User: The target is a serine/threonine protein kinase from Cystobacterineae: MRIIKRSLLCLCGALLLTTSFGCPATGAGRVALRPDGTPGPEECPEEALKAMRYLRLSVGDSALATLDVNQTDTSPITLYDGPVESMLDEDLGPLESPTRLYGRVWTGGSQVVIRYYAAHPPGGDKVPICAVARLAKGQLKKLPGSKPGMAILEFSVAGVYTVNEFR
The starting nanobody, numbered sequentially like the target, is: EVQLVESGGGQVETGGSLRLSCQASGSTDSIFMMAWFRQRPGKEREFVATIIFSNNRTTYGSSVKGRFTISRDNAKSTVYLQMNSLKPEDTAVYYCYAMSISSQSWGQGTQVTVSS

Modelled complex:
Amino acid sequence: MRIIKRSLLCLCGALLLTTSFGCPATGAGRVALRPDGTPGPEECPEEALKAMRYLRLSVGDSALATLDVNQTDTSPITLYDGPVESMLDEDLGPLESPTRLYGRVWTGGSQVVIRYYAAHPPGGDKVPICAVARLAKGQLKKLPGSKPGMAILEFSVAGVYTVNEFR
Amino acid sequence: EVQLVESGGGQVETGGSLRLSCQASGSTDSIFMMAWFRQRPGKEREFVATIIFSNNRTTYGSSVKGRFTISRDNAKSTVYLQMNSLKPEDTAVYYCYAMSISSQSWGQGTQVTVSS
């Protein structure tokens, strides 16, 4: 029972109650990792697919984004495993710049993976989405000095691409 | 694809100025951003400056901030690097970079040499 209540304090991230306390979006925190440390396949939730269809945000829509809202004037930047807040520098389909993107970073593989699960346009409601960060056709490469849990990236920006699943 | 050609490099004395140009050709309408990098002798390539095409926001490496200015022609095909108050440690090959929706491109580089 007390172990449950200790876990309840984590689950009582209800104390962080409104969820945007990041009582961890349970889906994002639970994707199985591949042996190389990259995240395995993950379905785009039906609510995100519906929201993107309603907004006419199409698979393959793309825009430039600043990868970390806290490192806008720096290059290279450092990203850590876990949550990330990026900012659109361009309109992503109907999502106007500057829309904030909420995602997660994985640094365990040979390249950095970033998956986005929600967008928050200024003055609007948070919208569930599915998108990924890339450098054109390339993945986000690490610079020398990167360590487990931490990656140094040469660019502070990347392309964000709408997807209907995470592969 | 996008092809990039740098020009404007050369030799200059300490305290002098140079203006580098990078002319883009090919599929230039899809470019998100262009940047300058440099590689000093025996060193890894390092970031110098970036300009984002949608809003002209610029970012600079700490060693050049306040001395270098990146800018862009309104016609969207040419980016410049104005280099003022040059120092010997600015001696490097300067590379232009462009990122578009579907490709990344690097120029072949232009040499800048700053003499004492």

Advisor: Every structure and binding outcome here is predicted, not measured.

User: What happens with I52→V + S54→N in the binder's CDR2?

Advisor: I52 rests against target L64 and D89, while S54 hydrogen-bonds to the D89 backbone and touches E90. The candidate is a large predicted loss. It has no reliable placement on the target, so contacts cannot show which change is responsible.

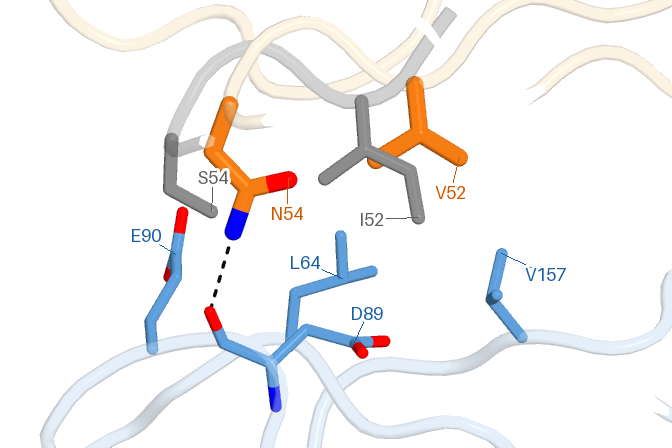
I52→V + S54→N, with old side chains gray, new ones orange, and target L64, D89, E90 and V157 blue. In every panel, a dashed line is a polar contact in that particular model; the text follows the consensus of the predictions, so the two can differ.

User: What about F32→I + R57→L?

Advisor: F32 in CDR1 lies against target A63, L64 and E90. R57 in CDR2 hydrogen-bonds to target T66 and the T72 backbone and forms a salt bridge with D89. Computed binding goes down sharply, and the pose is uncertain. Leucine cannot make arginine's polar bonds, which may contribute.

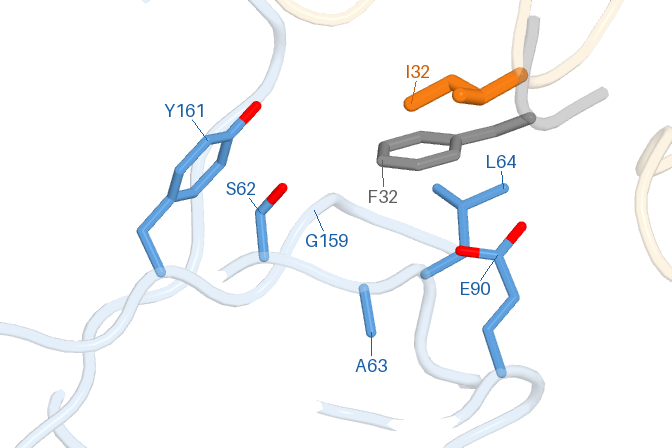
F32→I beside target A63, L64 and E90.

User: And T59→A + S100→F?

Advisor: T59 in CDR2 touches target D73, and S100 in CDR3 grazes target A136 and Y161. Predicted affinity falls steeply. There is no dependable structure to explain why.

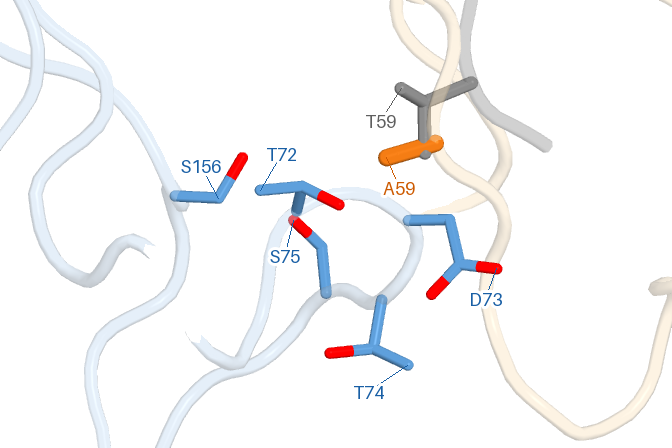
T59→A beside target T72, D73 and T74.

User: How does F32→L + S100→H fare?

Advisor: F32 covers target A63, L64 and E90, and S100 skims A136 and Y161. This candidate is inferior by the score. L32 only brushes target L64 and E90, and H100 hardly reaches A136. Binder R45 loses its salt bridge to target E154, and binder Q104 its hold on L135, suggesting a wider shift.

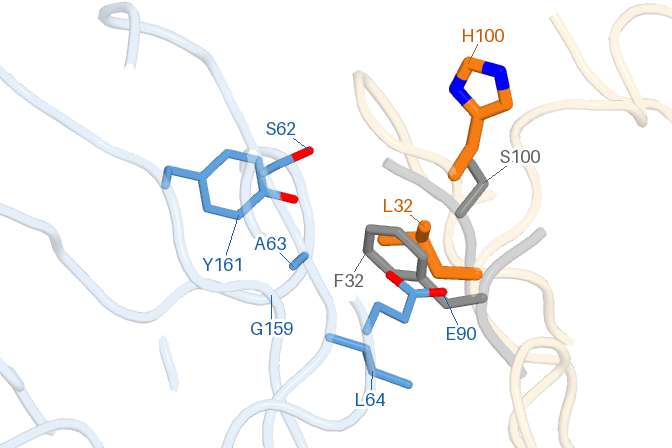
F32→L + S100→H with target L64, E90 and Y161.

User: What does S54→F + N55→H do?

Advisor: S54 bonds to the target's D89 backbone and touches E90, while its CDR2 neighbour N55 just reaches D89. The pair is predicted to be very damaging. No clear pose emerges, though two rings may be too bulky here.

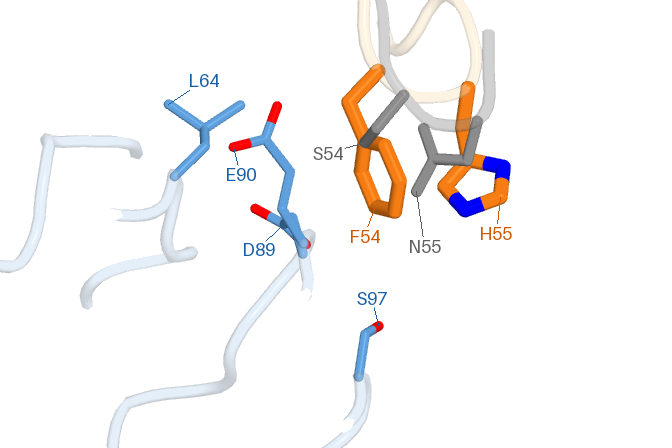
S54→F + N55→H near target D89 and E90.

User: And F32→I + Y97→V?

Advisor: F32 meets target A63, L64 and E90, and Y97 in CDR3 leans on target F155. Computed binding goes down. The placement is unreliable, so lost aromatic packing is only a possible cause.

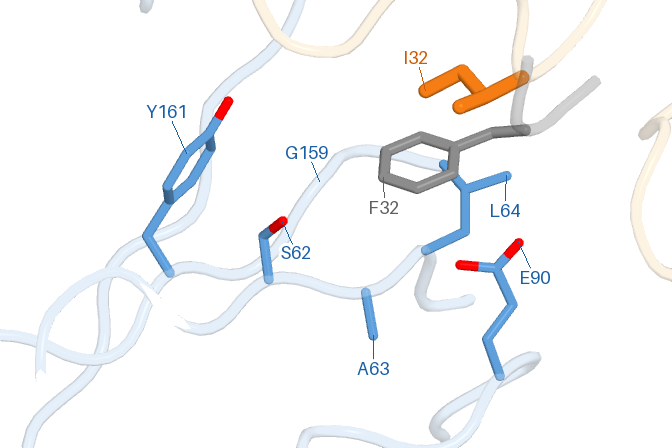
F32→I near target A63, L64 and E90.

User: What about S54→Q + S103→V?

Advisor: S54 contacts the target's D89 backbone and E90, and S103 in CDR3 grazes target A136. The result is a large predicted loss, without a trustworthy pose. It fits a preference for a small residue at binder position 54, but does not isolate one.

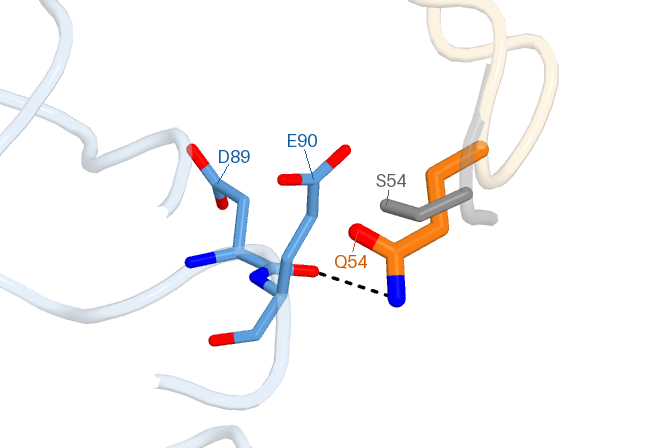
S54→Q beside target D89 and E90.

User: How about F32→L + R57→E?

Advisor: F32 sits on target A63, L64 and E90, and R57 bonds to T66, T72 and D89. Predicted affinity falls, so the starting design remains the running best. L32 makes only faint contact, and binder M99 leaves target A158. E57 puts a negative charge near target D89, probably turning attraction into repulsion.

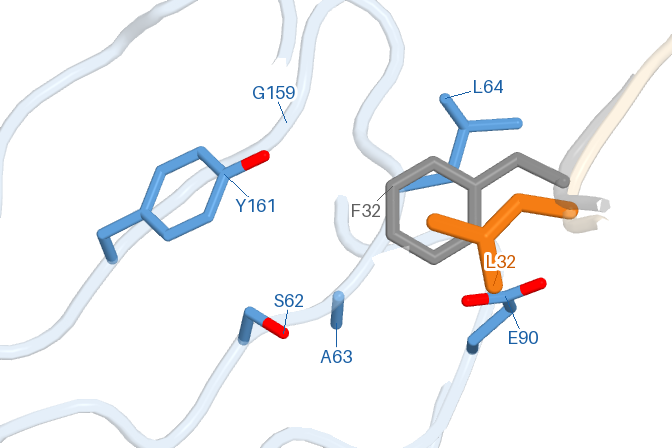
F32→L beside target A63, L64 and E90.

User: What happens with F32→N + S102→D?

Advisor: F32 lies against target A63, L64 and E90, and S102 in CDR3 brushes target A136 and K137. This is a predicted gain and becomes the running best. N32 keeps the L64 contact, while D102 lightly touches A136, K137 and Y161.

The benefit may be indirect: binder N55 gains a hydrogen bond to target D89, binder K65 a salt bridge to D73, and binder T59 contact with T74. Some packing by binder I52, S54 and M99 is lost.

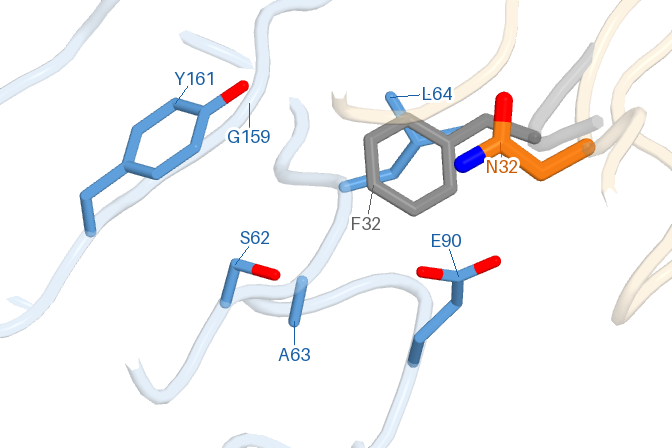
F32→N beside target A63, L64 and E90.

User: And D29→S + I101→L?

Advisor: D29 in CDR1 has no lasting target contact. I101 in CDR3 touches target S62, A63 and Y161, and its backbone hydrogen-bonds to Y161. Computed binding goes up, and both changes carry forward.

S29 stays uninvolved and L101 keeps the same partners, so their own contacts do not explain it. A subtle repositioning may help: binder N32 now bonds to target E90, binder I52 regains L64, and binder D102 forms a salt bridge with K137, although binder T59 leaves T74.

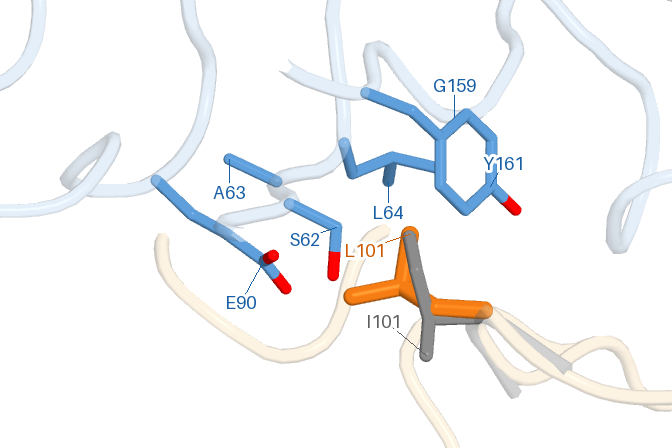
I101→L beside target S62, A63 and Y161.

User: What does N32→Q + Y97→M do?

Advisor: N32 touches target L64 and bonds to E90, and Y97 rests on target F155. The candidate is far inferior by the score. Both replacements keep those partners and other contacts appear, but binder D102 loses its bridge to target K137. That loss, or a poorer fit to F155 without a ring, could be responsible.

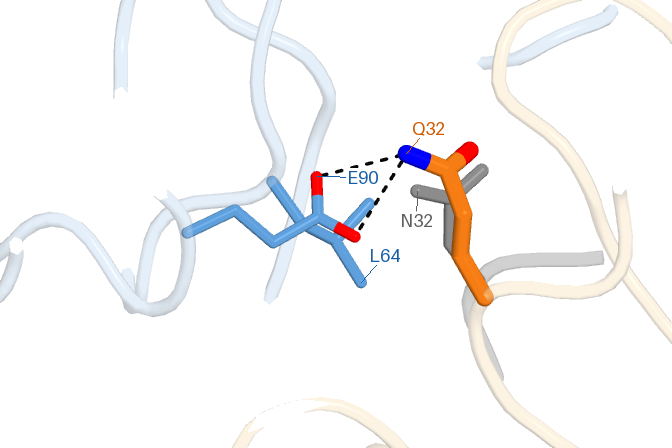
N32→Q beside target L64 and E90.

User: How about S103→D + Q104→E?

Advisor: Both sit loosely in CDR3, with S103 near target A136 and Q104 near L135 and A136. Predicted affinity falls. D103 forms a salt bridge with target K137 and E104 touches that lysine, while binder D102 loses its bridge. The added acids seem to compete for one partner.

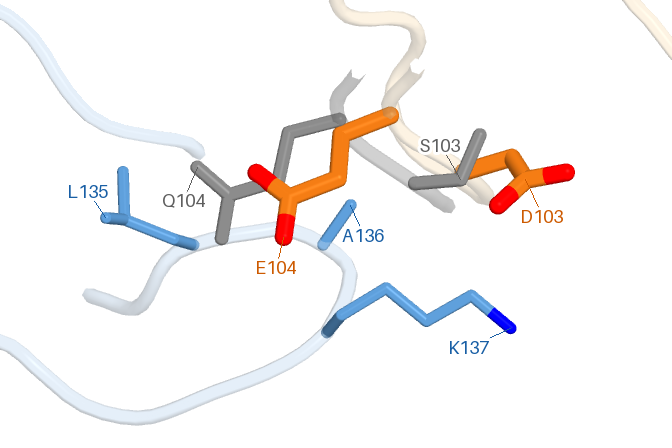
S103→D + Q104→E beside target L135, A136 and K137.

User: And N55→K + T59→H?

Advisor: N55 hydrogen-bonds to target D89, and T59 lies against target D73. Computed binding goes down a long way. Despite its charge, K55 does not pair with D89 and only grazes target S97. H59 bonds to the target's T72 backbone while binder R57 loses that bond, so the pair probably disturbs CDR2's polar network.

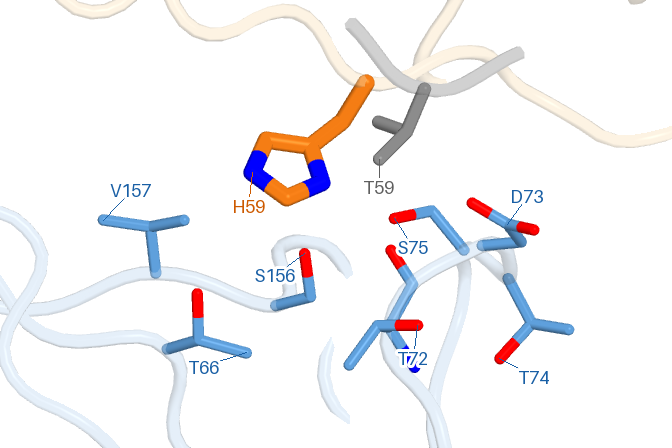
T59→H beside target T66, T72 and D73.

User: What about N32→S + S54→A?

Advisor: N32 touches target L64 and bonds to E90, while S54 bonds to the D89 backbone and touches E90. The pair is predicted to be advantageous and joins the running best. S32 retains both contacts, A54 only brushes D89 and E90, and binder M33 settles onto target L64. Smaller side chains may allow a closer fit, and the S54 hydrogen bond appears dispensable.

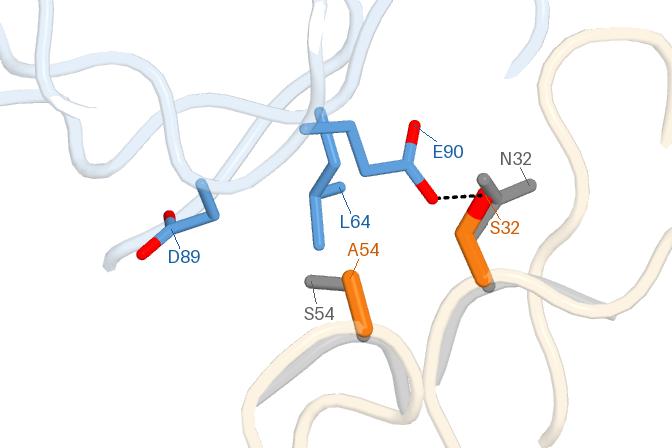
N32→S + S54→A beside target L64, D89 and E90.

User: How does R57→P + S100→D fare?

Advisor: R57 bonds to target T66 and pairs with D89, and S100 skims target A136. Predicted affinity falls sharply. P57 makes no stable contact, binder N55 loses its D89 bond, and D100 remains peripheral. Losing the bonds around D89 is the likeliest cause, and proline may also distort the backbone.

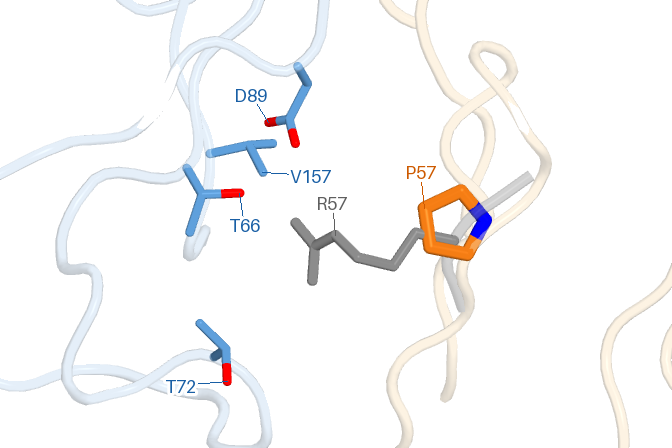
R57→P beside target T66, T72 and D89.

User: And T59→Y + L101→W?

Advisor: T59 touches target D73, while L101 lies on target S62 and A63 and bonds through its backbone to Y161. The outcome is a predicted loss. Y59 reaches target T72 and V157 and bonds to T66, a bond binder R57 loses. W101 keeps only the backbone bond, and binder D102 loses its K137 bridge. The larger rings may displace useful contacts.

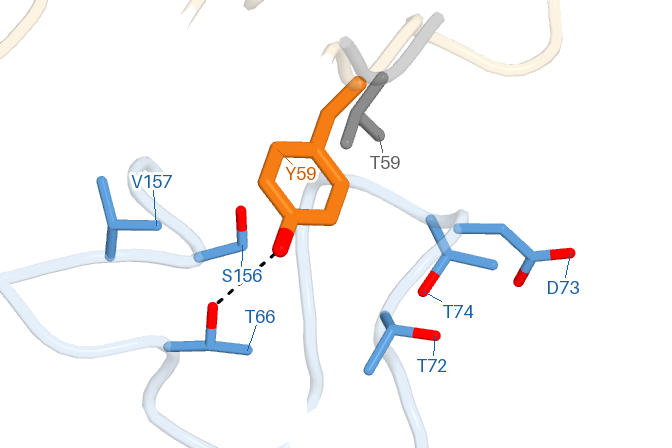
T59→Y beside target T66, T72, D73 and V157.

User: What happens with R57→H + S103→V?

Advisor: R57 bonds to target T66 and forms the D89 salt bridge, and S103 grazes target A136. The candidate is predicted to be severely damaging. H57 hydrogen-bonds to T66, D89 and the T72 backbone, and V103 stays marginal. Mostly neutral histidine lacks the salt bridge, which may matter. Other contacts appear, but binder S32, I52 and L101 lose target E90, L64 and S62, respectively.

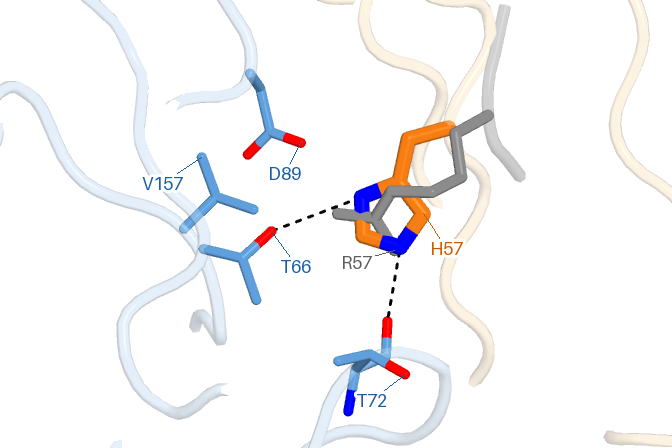
R57→H beside target T66, T72 and D89.

User: Which design is best overall?

Advisor: It carries D29→S + F32→S + S54→A + I101→L + S102→D, a large predicted gain over the start, with a confidently modelled interface.
Its sequence is: EVQLVESGGGQVETGGSLRLSCQASGSTSSISMMAWFRQRPGKEREFVATIIFANNRTTYGSSVKGRFTISRDNAKSTVYLQMNSLKPEDTAVYYCYAMSLDSQSWGQGTQVTVSS

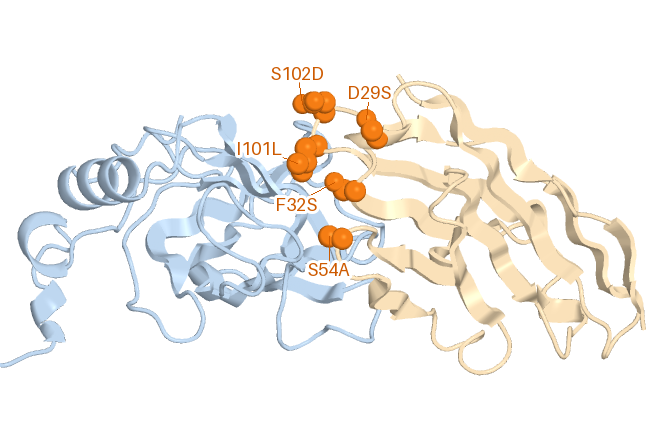
The final complex, with the target pale blue, the binder pale orange, and side chains that differ from the start as orange spheres.

User: What does this target want from a binder?

Advisor: Changes come in pairs, so individual preferences are inferences. The predictions favor a polar CDR2 network, with binder R57 bonding to target T66 and D89, N55 bonding to D89, and compact T59 beside target D73. They also favor a small polar residue at binder position 32, facing target L64 and E90, and a small one at 54.

In CDR3, they favor leucine at 101, against target S62 and A63 with a backbone bond to Y161, and a single acid at 102 for target K137. Hydrophobic contacts complete the modelled interface: binder M33 and I52 on target L64, binder M99 on L135, and the binder's aromatic F37 and Y97 on F155.

The predictions disfavor candidates that replace binder R57, N55, T59 or Y97, enlarge positions 54 or 100, put tryptophan at 101, or crowd acids beside D102. New contacts often fail to raise computed binding when they displace an existing salt bridge or hydrogen bond.